A lone tryptophan on a β-strand, flanked by a valine and an arginine, was the most distinctive residue of the site studied here. The target was a Nudix hydrolase domain-containing protein from Actinomycetota, and the site also took in its last helix, its C-terminal tail and nearby loops. The binder was a helical miniprotein of 65 residues. All structures and binding outcomes came from computation, and none was measured in the laboratory.

Target sequence: MTVIDRRAGRVLLLDRAGRVLLLHGGDPARPGKHWWFTPGGGLEPGETVAEAAARELFEETGLRARAGDLGAPVWRELTEFEFDGGHYRQDQEFFVLRVAEWQVDTAGMDATEQLTITEHRWWSAAEIEASTEEIFPRELATLLRAVSAGEVV

Starting binder: SRKEELRLIAALLQIGMLRYPEFGERMARKFGITEENPNFYNYPEEKLEELARELREFLREKRRQ

A model of the two together, with the target as the first chain:
Amino acid sequence: MTVIDRRAGRVLLLDRAGRVLLLHGGDPARPGKHWWFTPGGGLEPGETVAEAAARELFEETGLRARAGDLGAPVWRELTEFEFDGGHYRQDQEFFVLRVAEWQVDTAGMDATEQLTITEHRWWSAAEIEASTEEIFPRELATLLRAVSAGEVV
Amino acid sequence: SRKEELRLIAALLQIGMLRYPEFGERMARKFGITEENPNFYNYPEEKLEELARELREFLREKRRQ
Repeated sequence: MTVIDRRAGRVLLLDRAGRVLLLHGGDPARPGKHWWFTPGGGLEPGETVAEAAARELFEETGLRARAGDLGAPVWRELTEFEFDGGHYRQDQEFFVLRVAEWQVDTAGMDATEQLTITEHRWWSAAEIEASTEEIFPRELATLLRAVSAGEVV
Repeated sequence: SRKEELRLIAALLQIGMLRYPEFGERMARKFGITEENPNFYNYPEEKLEELARELREFLREKRRQ
């Protein structure tokens, strides 16, 4: 069994109502296993975490942002998950980016993402708390309420 | 609910630590909190309230600058 250590950058993309954009996808090695997650992904060689977050945001949603516009991360976690037969230990940081609105454009997704990411949706903190679906990060609703408070971000 | 308030405090402390290196240094110096990513969700209520007061004081100082 091979363990893959990876760094990743992720974006809490918030609309004017304070809802966050989530993507819905599955694991091709485990049919029926699906979850919601934030735009983002692993670093490419030479990238900062913010650069990876900005690149993945564009690939997955069509929204261009500069890494410098993401500021300091608001959340960092070490997570473990299975995907496509691999076991990952991923150190990931989450940034906030606010838009008034955005129409997701998936043309930049790679071949794996086109096959495995099936939908996108804007979620409020209340919807996340009420949902029985798997939604990551586990602390997402609390984070949305914290960043909406405005005191530290 | 009280539980939700404490979780919000924990999240705000985490954000403060990540966003402000000076706050992280203060947490290490005053409270011995040296982890880069502390799990504040597991801290007892009294400790969270103490740290929340420190965060509020820190933010007031930053706004005066």

The binder's first helix lay across the site, reaching from the target's Arg145 and Ala146 to its Val74, Trp75 and tail valines, Val152 and Val153. Each trial edited the binder and was compared with the parent sequence, meaning the best design up to that point.

The first trial put arginine in place of Leu12, a first-helix residue that had rested against the target's Ala146 and Val152. According to the model, the edit probably raised affinity, and it was kept. The arginine only grazed the target's Ala146, Ala149 and Val152, so its contacts did not explain the gain.

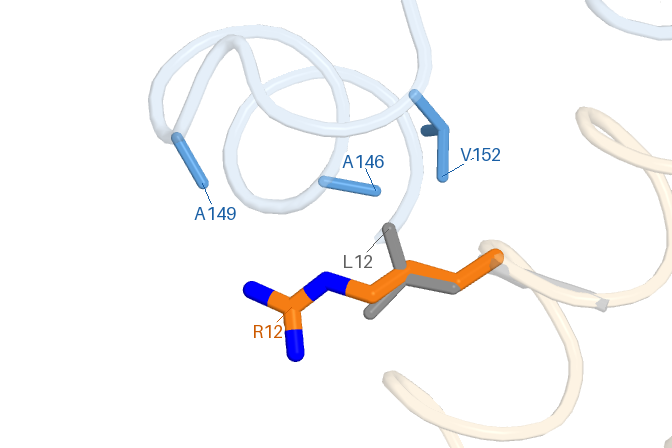
Arginine in place of Leu12 near the target's Ala146, Ala149 and Val152, with the old side chain gray, the new one orange and target residues blue. Each close-up shows one of several predicted models, with close polar atoms joined by dashes; the description keeps to bonds found in a majority of the models.

Next came tyrosine in place of Arg7, also on the first helix. This arginine had formed a salt bridge with the target's Glu139 in the starting design and now lightly brushed Arg138, Glu139 and Thr142. Compared with the parent sequence, the edit produced looser predicted binding and was dropped. The variant could not be placed reliably on the target, perhaps because a neutral ring could not supply the attraction to Glu139.

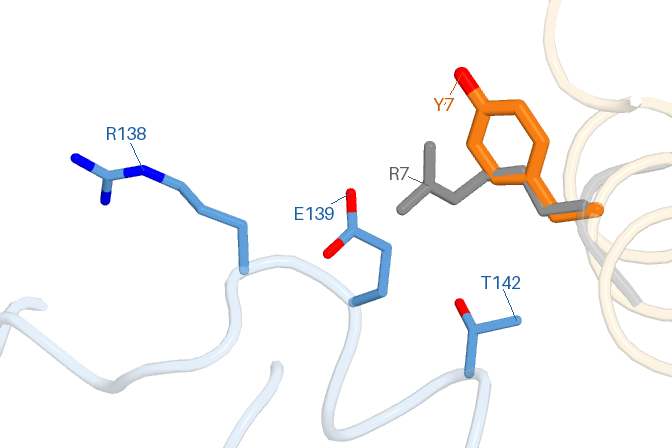
Tyrosine in place of Arg7, with the target's Arg138, Glu139 and Thr142.

On the third helix, lysine was tried in place of Arg63, which had formed a salt bridge with the target's Glu151. With this edit, the binder was predicted to bind about as before, and the parent sequence stood. The lysine found no lasting partner, suggesting that the bridge had contributed little, as is common for ion pairs exposed to water.

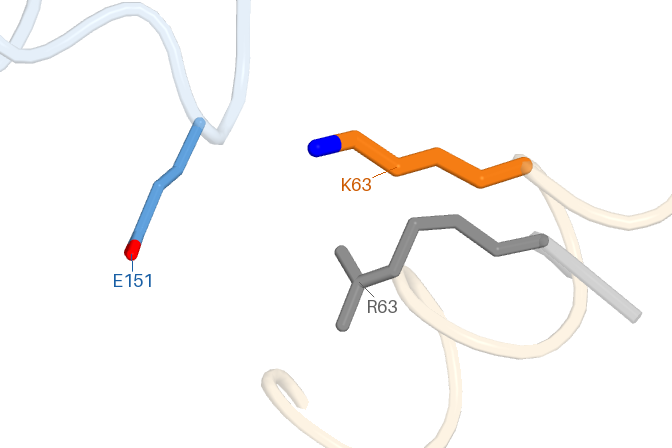
Lysine in place of Arg63, with the target's Glu151.

One turn back along that helix, tyrosine went in place of Leu59, which had lain against the target's Glu151 and Val152. Predicted affinity held roughly level, and the edit was not retained. The ring still touched Val152, while the binder's Ile15 shifted from Val152 to Ala146 and its Arg19 lost Val153. The contacts seemed rearranged to no net benefit.

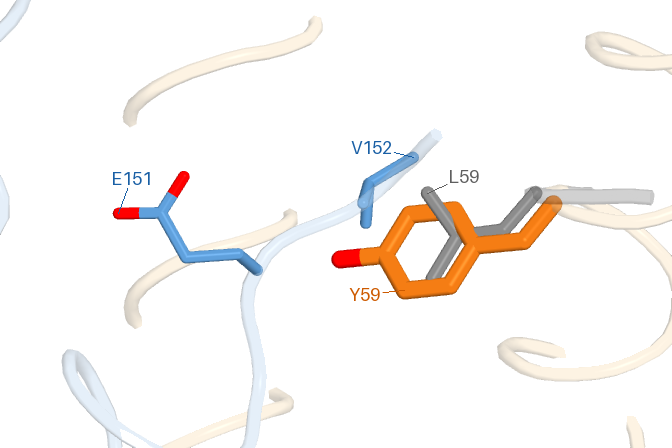
Tyrosine in place of Leu59, with the target's Glu151 and Val152.

The following trial placed isoleucine in place of Leu8, a first-helix residue nestled against the target's Arg145 and Ala146. The computed comparison came out better, and this variant became the parent sequence. Isoleucine kept the same partners. Elsewhere, the binder's Arg12 settled against Ala146 and hydrogen-bonded to its backbone, Arg19 hydrogen-bonded to the backbone of the target's Ala72, and Leu18 lost touch with the target's Arg76. A differently branched side chain of equal size may have seated the helix more favorably.

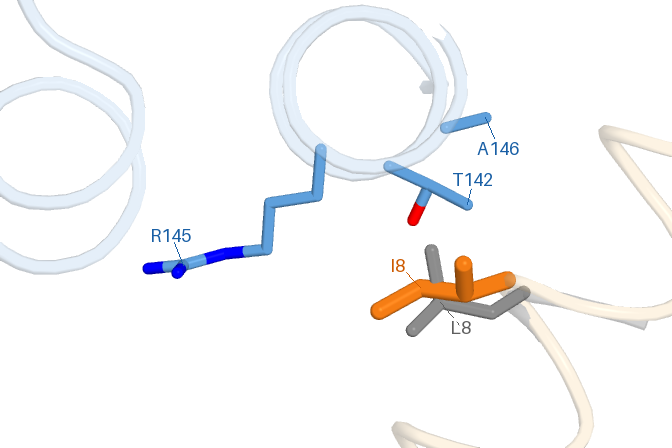
Isoleucine in place of Leu8, with the target's Thr142, Arg145 and Ala146.

Lysine was then tried in place of Leu59, which at this stage leaned on the target's Glu151. Set against the parent sequence, the variant was a weaker predicted binder and was discarded. The lysine made only glancing contact with Glu151, and the binder's Tyr20 lost its hydrogen bond to the backbone of the target's Val152. An opposite charge nearby apparently did not make up for the lost nonpolar bulk.

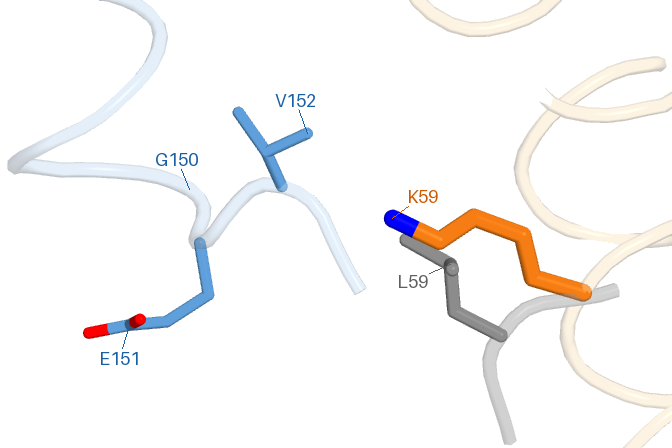
Lysine in place of Leu59, with the target's Gly150, Glu151 and Val152.

Near the start of the first helix, arginine went in place of Glu4, which had formed a salt bridge with the target's Arg145 while sitting close to the like-charged Glu129. The model indicated that this probably lowered affinity, so the glutamate stayed. The arginine reversed the arrangement, pairing with Glu129 but lying against the positive Arg145. Of the two target charges, Arg145 seemed the more useful one to complement.

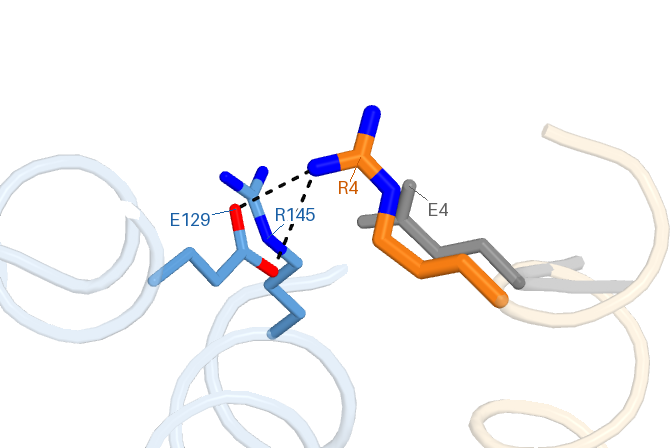
Arginine in place of Glu4, with the target's Glu129 and Arg145.

In a binder loop, valine was tried in place of Glu36, originally a salt-bridge partner of the target's Arg76 and now only just within its reach. Relative to the parent sequence, the edit gave looser modelled binding and was set aside. Valine made no consistent contact with the target. Even a loosely held negative charge may have been useful beside Arg76.

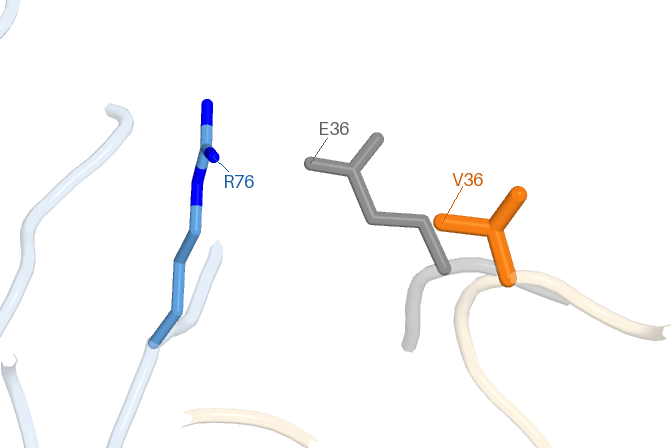
Valine in place of Glu36, with the target's Arg76.

Valine was also tried in place of Leu59, still resting on the target's Glu151. Carrying this edit, the binder was expected to bind more loosely, and leucine remained. Valine kept the Glu151 contact, and the binder's Leu55 gained one with the target's Val152, so the contacts offered no clear explanation. With tyrosine tolerated and lysine and valine both worse, the position appeared to prefer a fairly large, uncharged side chain.

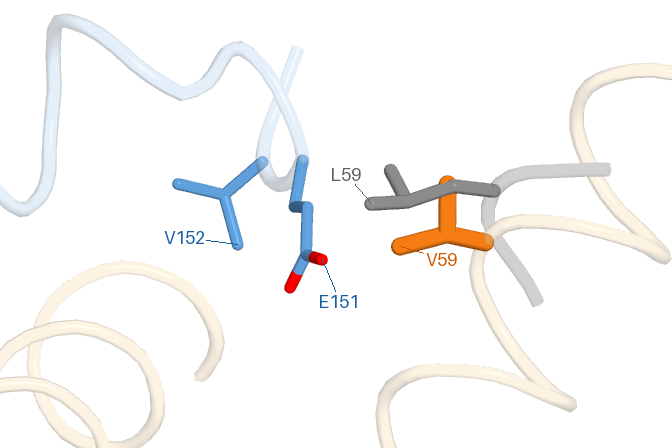
Valine in place of Leu59, with the target's Glu151 and Val152.

At the far end of the first helix, tyrosine went in place of Arg19, which had touched the target's Ala72 and Val153 and hydrogen-bonded to the Ala72 backbone. As a result, predicted affinity increased greatly, and the edit was carried forward. Tyrosine gave up the hydrogen bond but lay against Ala72, Val153 and now Val74, while the binder's Arg12 gained contact with the target's Val152. A broad, rigid ring probably covered this nonpolar patch between strand and tail better than a flexible, charged chain.

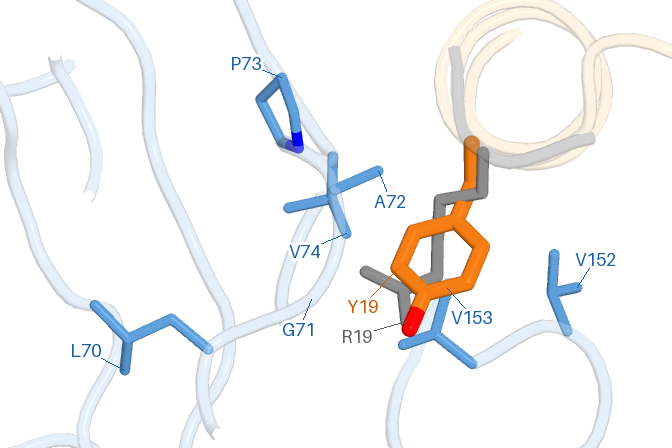
Tyrosine in place of Arg19, with target residues including Ala72, Pro73, Val74, Val152 and Val153.

The next trial combined alanine in place of Leu18 with phenylalanine in place of Tyr41. The leucine, on the first helix, had covered the target's Pro73, Val74 and Trp75, and the tyrosine, in a loop, had also touched Trp75. The pair compared unfavorably with the parent sequence in the prediction, and neither edit was kept. Phenylalanine still met Trp75, whereas alanine merely skimmed Ala72 and Pro73. Uncovering the strand was the likelier cause, although the two edits were not separated.

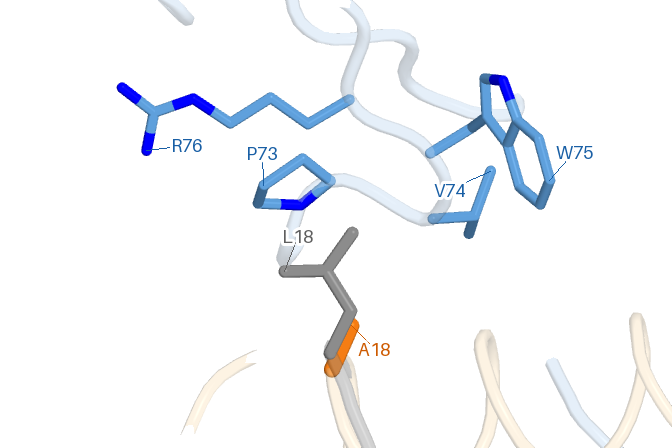
Alanine in place of Leu18, with the target's Pro73, Val74, Trp75 and Arg76.

Isoleucine was then tried in place of Arg12. By now this arginine touched the target's Ala146 and Val152, hydrogen-bonded to the Ala146 backbone and formed a salt bridge with Glu151. Against the parent sequence, the variant was a far weaker predicted binder and was rejected. It had no dependable position on the target. Since leucine had also done less well here, the site probably rewarded arginine's long reach and charged, hydrogen-bonding tip.

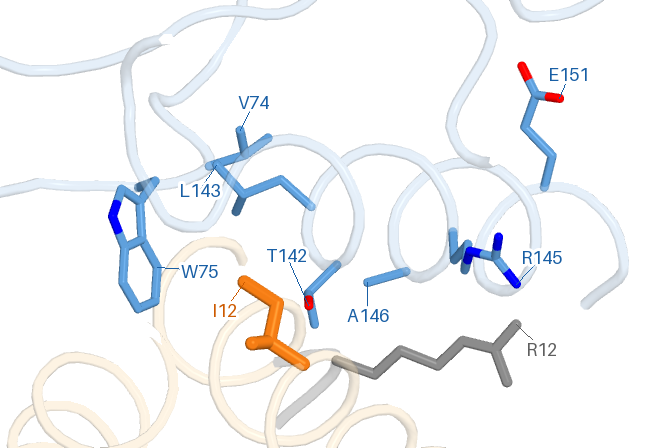
Isoleucine in place of Arg12, with target residues including Arg145, Ala146 and Glu151.

Glycine in place of Ile8 followed, removing the side chain that sat against the target's Arg145 and Ala146. By the model's account, affinity probably fell sharply, and isoleucine was retained. No trustworthy arrangement of the complex emerged. Glycine would both leave a gap and make the helix less stable, and either effect could have been responsible.

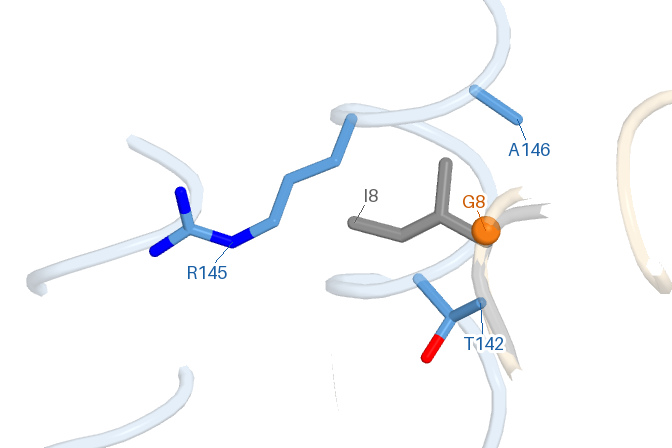
Glycine in place of Ile8, laid onto the earlier design's pose, with the target's Thr142, Arg145 and Ala146.

Another trial paired phenylalanine in place of Tyr41 with tyrosine in place of Ala52. Tyr41 had touched the target's Trp75, while Ala52, on the third helix, had no regular target contact. Compared with the parent sequence, the pair produced tighter predicted binding, and both edits were kept. Phe41 stayed on Trp75, and Tyr52 remained clear of the target. The binder's Arg12 gained contact with the target's Glu151 and a hydrogen bond to the Arg145 backbone, while Tyr20 and Leu59 no longer pressed against Val152. A small shift in seating may have helped, but neither edit could be credited alone.

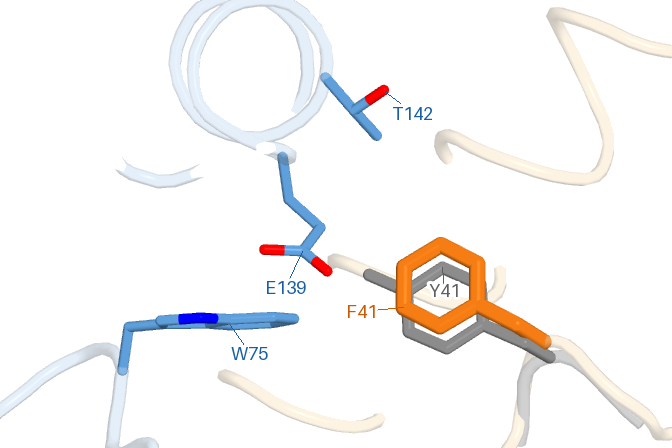
Phenylalanine in place of Tyr41, with the target's Trp75, Glu139 and Thr142.

Arginine was next put back in place of Tyr19, whose ring spanned the target's Ala72, Val74 and Val153. With this reversal, the binder was predicted to bind far more loosely, so tyrosine stayed. Arginine touched Ala72 and Val153 and hydrogen-bonded to the Val153 backbone, but missed Val74. The binder's Ile15 and Tyr20 moved from Val152 toward Val153, and Leu18 lost the target's Pro73. This supported the inference that nonpolar coverage mattered more here than a hydrogen bond.

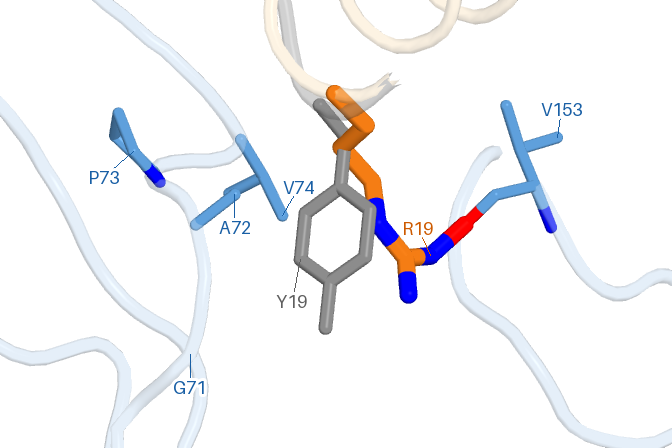
Arginine in place of Tyr19, with the target's Gly71, Ala72, Pro73, Val74 and Val153.

Methionine was tried in place of Leu18, which then lay along the target's Pro73, Val74, Trp75 and Arg76. Predicted affinity was essentially unchanged, and the parent sequence stood. Methionine preserved all but the Arg76 contact, suggesting that a nonpolar side chain of similar size could do the same job.

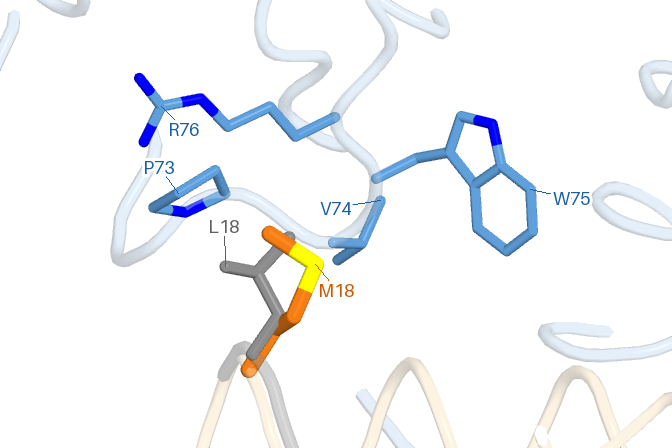
Methionine in place of Leu18, with the target's Pro73, Val74, Trp75 and Arg76.

One turn earlier on the first helix, methionine went in place of Gln14, which had rested on the target's Trp75. The computed comparison favored the variant over the parent sequence, and it was kept. Methionine stayed against Trp75, and the binder's Phe41 gained contact with the target's Glu139. A nonpolar, polarizable thioether probably suited the indole ring better than a polar amide did.

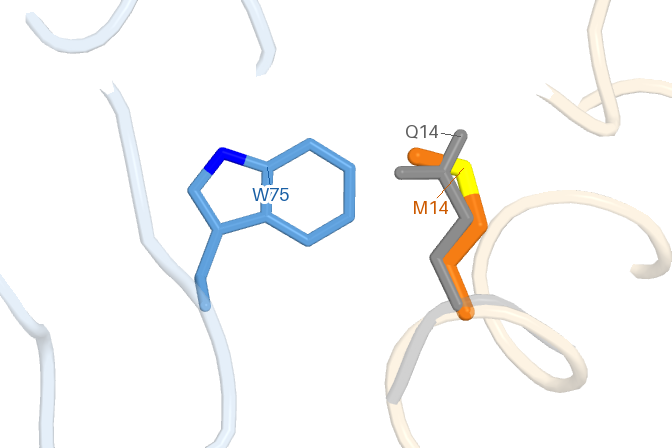
Methionine in place of Gln14, with the target's Trp75.

That variant was the best design overall, with a confidently modelled interface and far better predicted binding than the start. It carried isoleucine in place of Leu8, arginine in place of Leu12, methionine in place of Gln14, tyrosine in place of Arg19, phenylalanine in place of Tyr41 and tyrosine in place of Ala52.

Final binder: SRKEELRIIAARLMIGMLYYPEFGERMARKFGITEENPNFFNYPEEKLEELYRELREFLREKRRQ

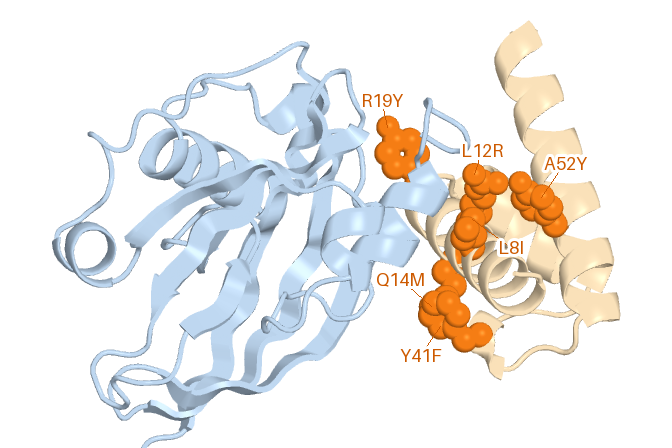
The whole final complex, with the target pale blue, the binder pale orange and the side chains that differ from the start shown as orange spheres.

For this target, the predictions favored a helix that covered the stretch from Ala72 to Trp75 and the tail valines with largely nonpolar side chains. On the binder, that meant tyrosine at position 19, leucine or methionine at 18 and methionine at 14, supported by Ile15 and an aromatic ring at 41. Against the target's last helix, they favored isoleucine at 8 and arginine at 12, the latter hydrogen-bonding to the backbone of Arg145 and Ala146. Around the edges, they favored keeping the binder's Glu4, Arg7 and Glu36 opposite the target's Arg145, Glu139 and Arg76, along with a large, uncharged residue at 59.

The computed outcomes argued most strongly against glycine at binder position 8, isoleucine at 12 and arginine at 19. They also counted against removing or reversing those edge charges, against lysine or valine at 59 and, less certainly, against shrinking the side chain at 18.